# Fitting a nanobody against a strand and a loop

How does a binder grip a surface made of exposed strands and a neighboring loop? This site, on a bacterial ParB N-terminal domain-containing protein, offered greasy side chains alongside polar backbone groups. The former favor being covered, while the latter need hydrogen-bond partners once water is displaced.

The target: MTKKFRVNKNFSPCTSGDEDEVYRNGIFEFNITKMIEYIRKNSANIRPEVVAVEDFCKEFSSIDEAYMDKVDVSQPVIIAEIAPGRYNLIDGNHRMEKARRMGLVSLMAYKMDVEQHMQFLTDKRGYVAYIEYWNSKLR

The starting nanobody: DVQLVESGGGVVQPGGSLRLSCVASGYTDGILEMGWYRQAPGKEREKVAHITYELGAKYADSAKGRFTISRDESKNTVYLQMNSLRPEDTAAYYCRAFHYRPGRLYWGQGTLVTVSS

Predicted structure:
């Protein structure tokens, strides 16, 4: 069920603490730390699903080669519904890259729909832009 | 705690057929994919075919049209039917499984396939 969203004038951006990790790419900034906490608190209702590595595999410019040995592919990645029916990798670049290097064809992922992940946007301007972006992709 | 045991290798003439089997035992709930790999003497190990619960089967170019991977879910057994065998198919064939918990690859010890006239 795909729906158009209206900007909530009372949207409260997800506050980021000094130790919080964020995902930033263009207008999209999500608090990953709070998203993971949300997933953990809702583990009965948010179950990981199988996803194809090739659907999310790309050249990652942020890969830290020294860290790769410590990457744990058993931890599900996070994908988010950025446009209707289209999911982007929000967290787990190193895990997805390690999976690709290991020759894996599948991993486990938490799939966050738009209503679940939108609350973790960290600023109001990004939130407004995201709503406009989402509505522009309906159809 | 996943154990993989291959069987079905042997010596066959060119044009012949073999069926390899791989039985997974132990903690098999959580295996996302199983596949067959091979390593000829002096060469790197290469994928032959894989099968996943959700995404089906895929084959390397060298295997397409000649090999078929299939699964018996009730026994956690994966098969590789190899037809029209060629001398270049001579290799040790290994079963591989990926278990998402603890995120580990498991390998069998291999079964030898020799194709010679």
């Amino acid at each position: 069920m795909t729906k158009k969203f209206r900007v909530n004038k009372n949207f409260s951006p997800c506050t980021s603490g000094d130790e919080d990790e964020v995902y930033r790419n263009g207008i999209f900034e999500f608090n990953i730390t709070k998203m993971i906490e949300y997933i953990r608190k809702n583990s009965a209702n948010i179950r990981p699903e199988v996803v194809a590595v090739e659907d999310f595999c790309k050249e990652f410019s942020s890969i830290d080669e020294a860290y790769m040995d410590k990457v744990d592919v058993s931890q599900p990645v996070i994908i988010a519904e950025i446009a209707p029916g289209r999911y982007n990798l929000i967290d787990g670049n190193h895990r997805m890259e390690k999976a690709r290097r290991m020759g894996l064809v599948s991993l486990m992922a938490y799939k966050m729909d738009v209503e679940q992940h939108m609350q973790f946007l960290t600023d109001k301007r990004g939130y407004v832009a995201y709503i406009e972006y989402w509505n522009s992709k309906l159809r | 705690d996943v154990q993989l045991v291959e069987s079905g290798g042997g010596v066959v003439q060119p044009g012949g057929s073999l069926r390899l089997s791989c039985v997974a035992s132990g903690y098999t709930d959580g295996i996302l994919e199983m596949g067959w790999y091979r390593q000829a003497p002096g060469k790197e190990r290469e994928k032959v075919a894989h099968i996943t619960y959700e995404l089906g089967a895929k084959y390397a170019d060298s295997a397409k049209g000649r090999f078929t991977i299939s699964r018996d879910e009730s026994k956690n057994t994966v098969y590789l039917q190899m037809n029209s065998l060629r001398p270049e198919d001579t290799a040790a064939y290994y079963c591989r499984a990926f278990h998402y918990r603890p995120g580990r690859l498991y390998w069998g010890q291999g079964t030898l396939v020799t194709v010679s006239s």

Every structure and every change in binding here was computed, and none was measured. Numbering is sequential along each chain, with no antibody scheme. Mutations were always made in the binder, on the best design so far, called the reference.

## 1. L32F, Y100F and G103H

We begin with L32, which lay against target L107 and M108, and Y100, which also met M108. Binder G103 grazed target V73, S74 and M102. The binder carrying all three mutations was predicted to underperform the reference by far. It could not be placed reliably, so the contacts offered no explanation.

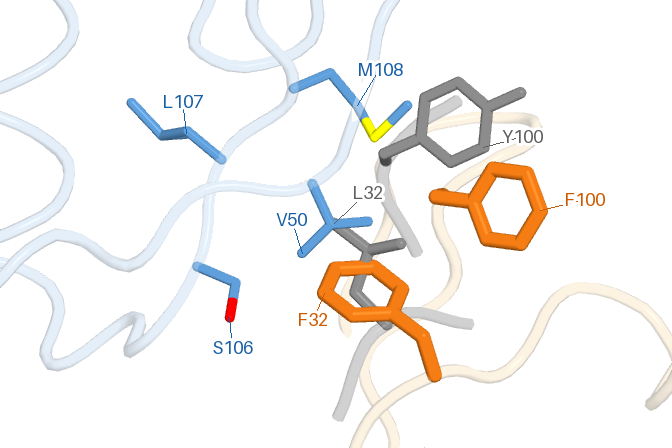
L32F and Y100F near target L107 and M108, with old side chains gray, new ones orange and target residues blue. Only one of the repeated predictions is pictured each time, with dashes for its possible hydrogen bonds; the text goes by what most predictions agree on, which may be fewer bonds.

## 2. E33N

In CDR1, E33 touched target L104 and V105 and hydrogen-bonded to the backbone of V105 and S106, and to the S106 side chain. Consider E33N, which sharply worsened predicted binding. No dependable complex emerged. Asparagine is shorter and neutral, and probably could not reproduce that network.

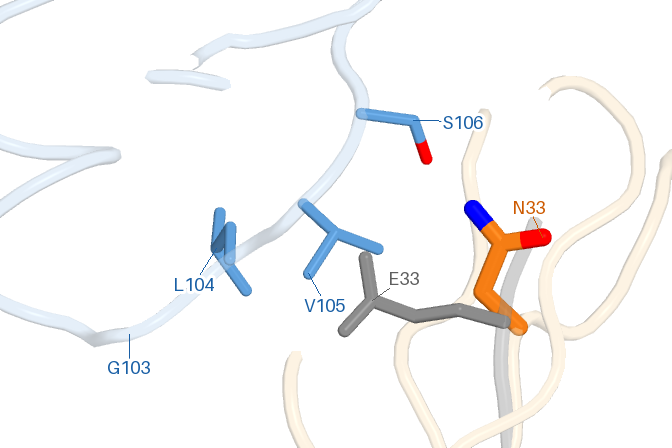
E33N, laid onto the earlier pose, beside target V105 and S106.

## 3. L32P, K58N and R96K

Besides L32, this step altered K58, which formed a salt bridge with target E54, and R96, which hydrogen-bonded to the backbone of target M102 and G103. Introducing these mutations greatly lowered predicted affinity. The binding geometry became uncertain. Proline may have distorted CDR1, and asparagine cannot form a salt bridge, but neither effect was isolated.

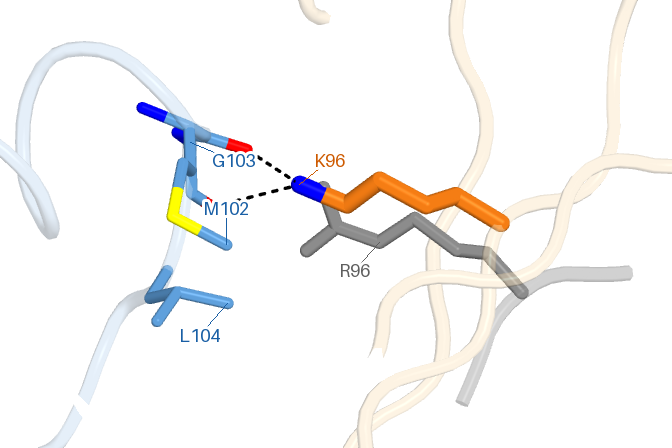
R96K near target M102, G103 and L104.

## 4. R104A

Binder R104, in CDR3, had no lasting contact with the target. Following R104A, the binder was predicted to bind about as strongly as before, and the reference stayed. Alanine made no steady contact either. Elsewhere, binder K47 gained a hydrogen bond to the target G103 backbone while a few contacts lapsed, apparently with little net effect.

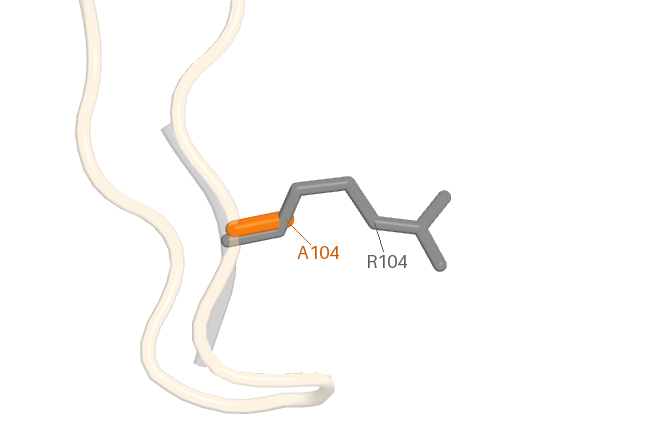
R104A, with no target residue close enough to draw.

## 5. L32H, E54V and F98W

Here L32 changed along with binder E54, which rested on target V50, and F98, which nestled against target V73, L104 and L107. The predicted verdict was greatly reduced binding. No trustworthy arrangement was found. Tryptophan might have crowded that hydrophobic patch, though either other mutation could have been responsible.

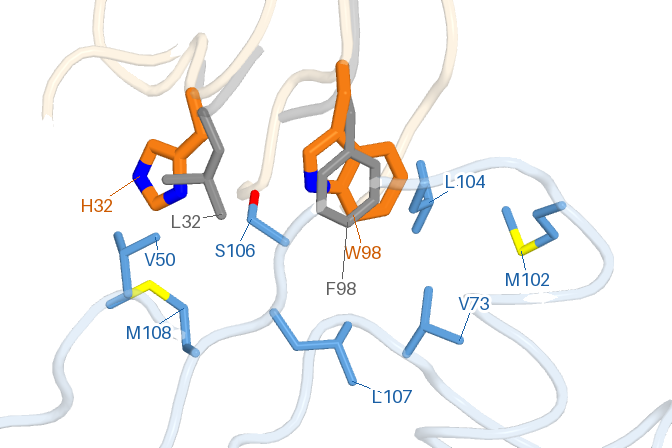
F98W and L32H among target V73, L104, L107 and M108.

## 6. F98L and Y100Q

These CDR3 aromatics covered target V73, L104 and L107 (F98) and M108 (Y100). With both replaced, the binder was predicted to fall far short of the reference. Its position on the target was unresolved. Removing both rings plausibly left too little nonpolar surface.

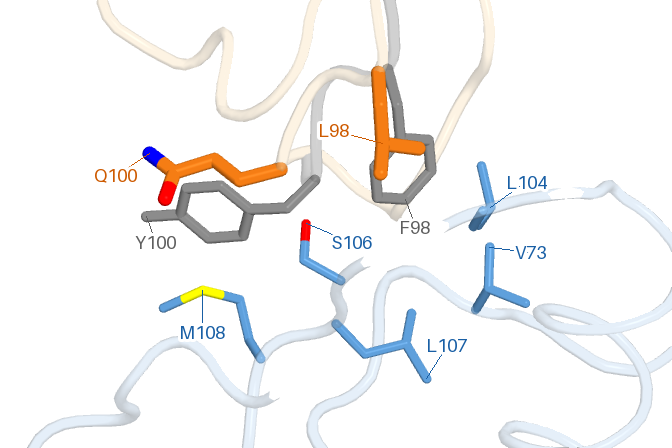
F98L and Y100Q, laid onto the earlier pose, near target V73, L104 and M108.

## 7. H50K, E54F and R96L

Binder H50 leaned on target V105, binder E54 on target V50, and R96 reached the backbone of target M102 and G103. Consider replacing all three, which made predicted binding much worse. There was no reliable complex to inspect. A lysine charge beside valine could have been costly, but the cause remained open.

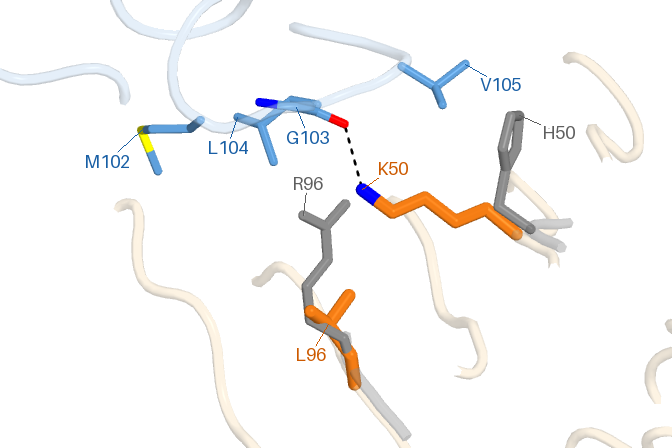
H50K and R96L near target M102, G103 and V105.

## 8. I31L, Y53Q and L105I

Neither I31 nor Y53 touched the target steadily, whereas binder L105 sat against target M102 and L104. Introducing these mutations raised predicted affinity, and all three entered the reference. I105 kept the same partners, Q53 brushed target V50, and L31 stayed clear. Binder Y100 gained target S74, while F98 lost target L107. Isoleucine's branching may have fitted better, though the credit could not be divided.

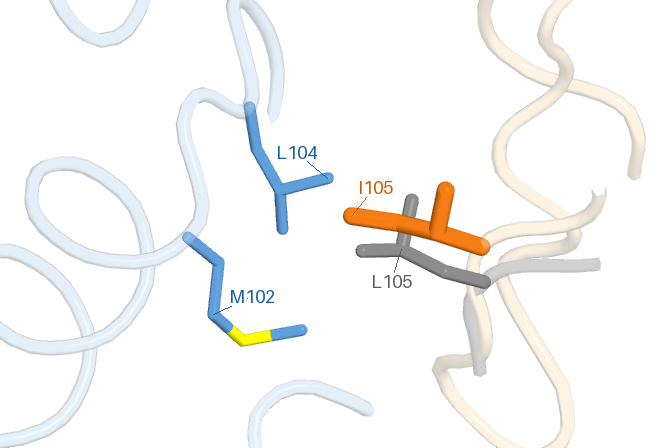
L105I against target M102 and L104.

## 9. L32Y and K58R

L32 had been covering target L107 and M108, and K58 pairing with target E54. Following these mutations, the binder was predicted to bind far more weakly. It adopted no convincing pose. Since arginine preserved the charge, the bulky tyrosine was a natural suspect, although arginine's different shape could also have mattered.

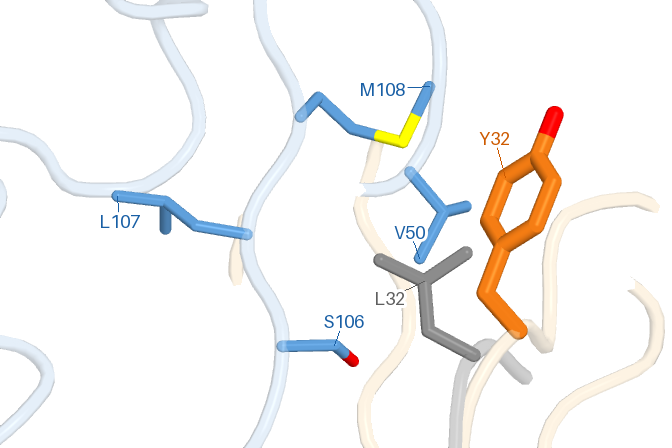
L32Y near target V50, L107 and M108.

## 10. T52V

In CDR2, T52 only skimmed target V50, V105 and S106. The predicted verdict on T52V was improved binding, and it joined the reference. Valine settled against target S106. It resembles threonine in shape but has a methyl in place of the hydroxyl, so it probably avoided partly burying an unpaired polar group.

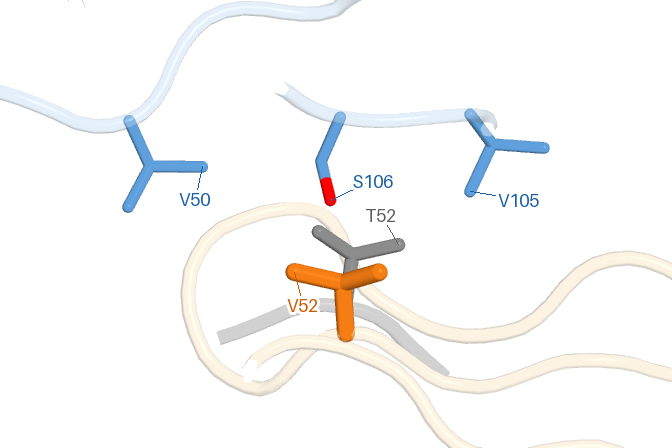
T52V beside target V50, V105 and S106.

## 11. L32T, K58I and Y100S

By now L32 touched target V50, S106, L107 and M108. K58 still paired with target E54, and Y100 met target M108 and S74, hydrogen-bonding to the latter's backbone. The mutated binder was predicted to underperform the reference badly. T32 only grazed S106 and M108, S100 kept just M108, and I58 traded the salt bridge for target V105. Contacts gained elsewhere apparently could not offset these losses.

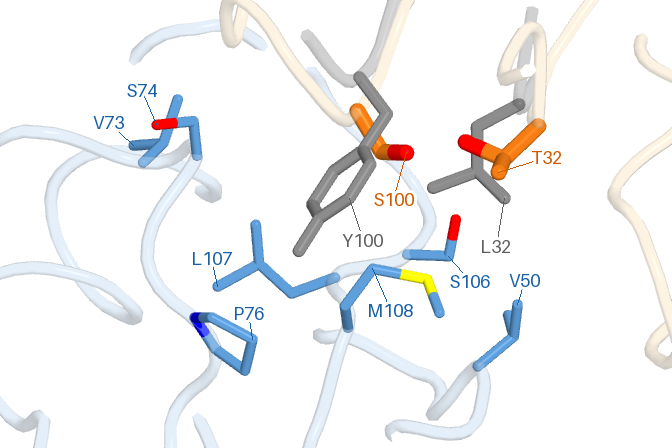
L32T and Y100S near target S74, L107 and M108.

## 12. R96Y and P102L

R96 was hydrogen-bonding to the target M102 backbone, and binder P102 lightly touched target D72 and S74. Consider this pair, which improved predicted binding and was carried forward. Y96 made no steady contact and L102 merely brushed target S74. However, binder F98 regained target L107, and framework K47 bonded to the target G103 backbone. The benefit may have been indirect, through CDR3 shape, and arginine's hydrogen bond was evidently dispensable here.

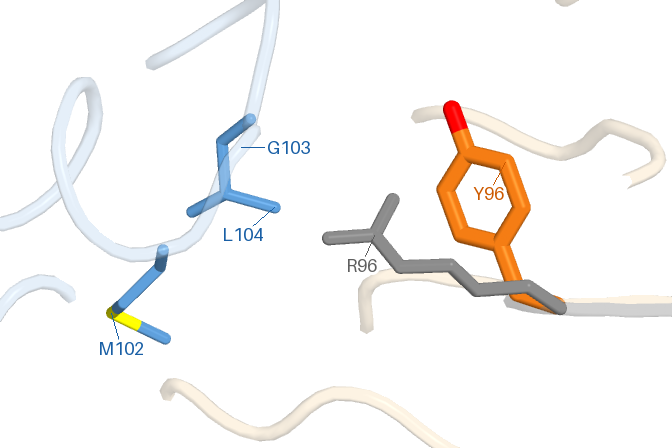
R96Y near target M102, G103 and L104.

## 13. E33Q

E33 still held its hydrogen bonds to target V105 and S106. Introducing E33Q lowered predicted affinity steeply. Glutamine kept the contacts with target L104 and V105, including the V105 backbone bond, but lost the bonds to S106. Binder E54 also left target V50. Length alone seemed insufficient: a carboxylate accepts hydrogen bonds at both oxygens, while an amide turns one of them into a donor group.

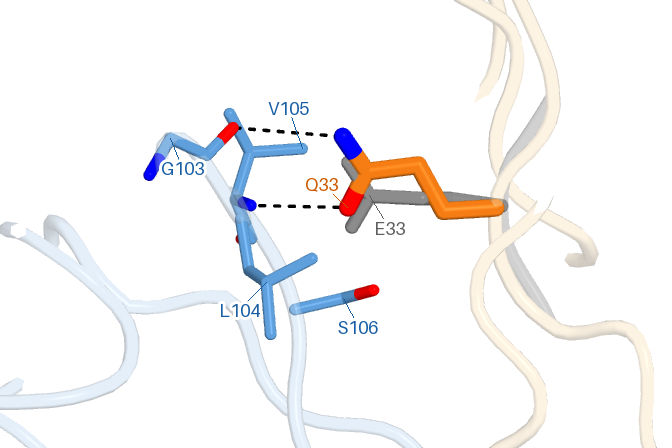
E33Q beside target L104, V105 and S106.

## 14. G103F and I105L

Binder G103 lay lightly against target V73, S74 and M102, and I105 rested on target M102 and L104. Following both mutations, the binder was predicted to bind more weakly. F103 reached target V73, K98, A99, M102 and L107, and L105 kept isoleucine's partners. Yet binder F98 lost V73 and K47 lost its hydrogen bond. The new ring may have displaced useful contacts, although the return to leucine could have contributed.

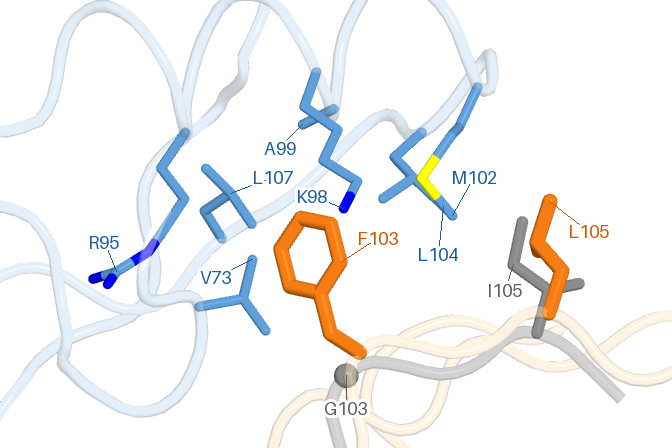
G103F and I105L near target V73, M102 and L104.

## 15. L32A, Y100T and R101N

L32 spanned target V50 and S106 through M108, Y100 touched M108, and R101 skirted target S74. The predicted verdict was reduced binding. A32 retained only a faint touch on V50, while T100 and N101 kept their predecessors' partners. Lost hydrophobic coverage at position 32 was the likeliest explanation.

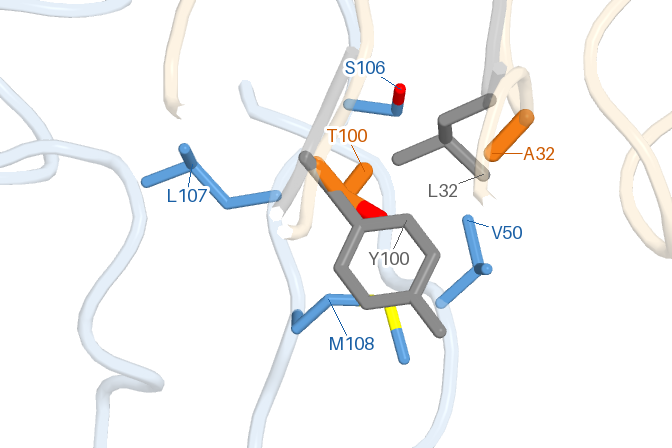
L32A and Y100T near target V50, L107 and M108.

## 16. L55F and Y100D

Binder L55 covered target V50 and A52, and Y100 lay on target M108. The binder carrying both mutations was predicted to trail the reference. F55 added target V51, and D100 remained against M108. Placing a charge beside methionine may have cost more than the extra contact supplied.

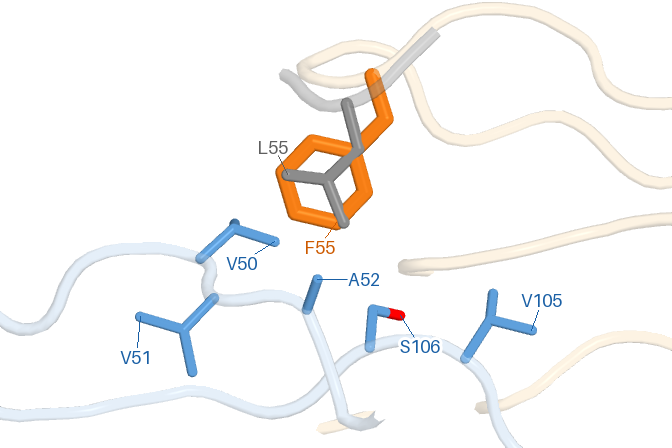
L55F against target V50, V51 and A52.

## 17. E33D, R101N and I105L

E33 was bonded to target V105 and S106, R101 grazed target S74, and I105 met target M102 and L104. Consider these mutations together, which severely worsened predicted binding. N101 and L105 kept the same partners, but D33 made no hydrogen bonds, and binder L32 and F98 both lost target L107. Aspartate probably had the charge without the reach.

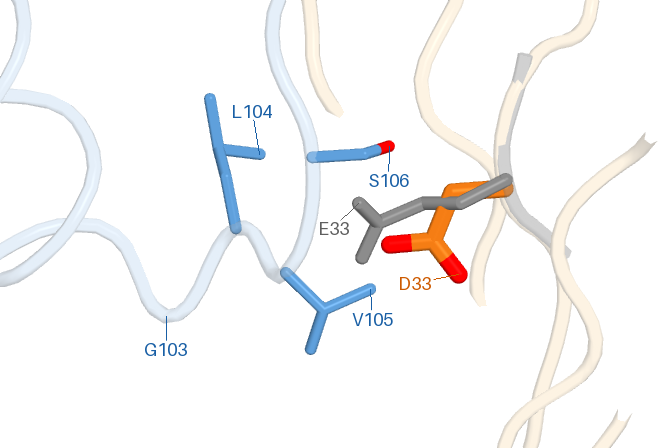
E33D near target V105 and S106.

## 18. K58E and L102G

K58 formed its salt bridge with target E54, while binder L102 just reached target S74. Introducing these mutations cut predicted affinity drastically. The complex could not be modelled with confidence. Glutamate would be expected to repel target E54, and glycine may also have loosened CDR3.

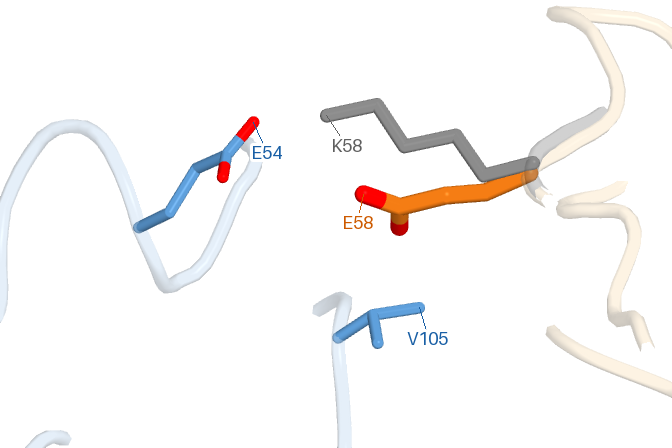
K58E, laid onto the earlier pose, near target E54 and V105.

## What this target wanted

The best design came from step 12 and carried I31L, T52V, Y53Q, R96Y, P102L and L105I. It was predicted to bind far better than the start, with a confidently modelled interface.

Its sequence: DVQLVESGGGVVQPGGSLRLSCVASGYTDGLLEMGWYRQAPGKEREKVAHIVQELGAKYADSAKGRFTISRDESKNTVYLQMNSLRPEDTAAYYCYAFHYRLGRIYWGQGTLVTVSS

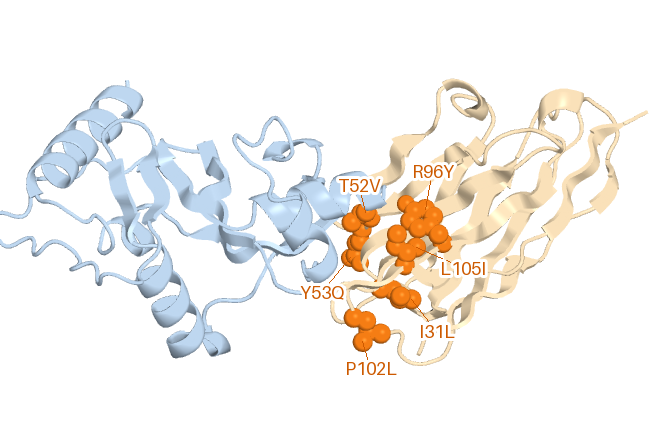
The final complex, with the target pale blue, the binder pale orange and side chains changed from the start as orange spheres.

The predictions most clearly favored glutamate at binder position 33, with the length and carboxylate to bond to target V105 and S106. They also favored nonpolar valine at 52, against target S106. Both preferences rested on single mutations.

The other lessons came from combined mutations and were less certain. The predictions favored medium-sized, hydrophobic L32 over target V50, L107 and M108, aromatic F98 against target V73, L104 and L107, and Y100 on target M108. Aliphatic I105 covered target M102 and L104, and positively charged K58 faced target E54. Binder H50, E54, L55 and framework K47 completed the interface.

The changes to avoid, by these predictions, were shortening or neutralizing E33, resizing L32, giving up the aromatics or K58, and adding bulk at binder G103. Extra contacts alone did not ensure better predicted binding; the gains came with the existing core largely intact.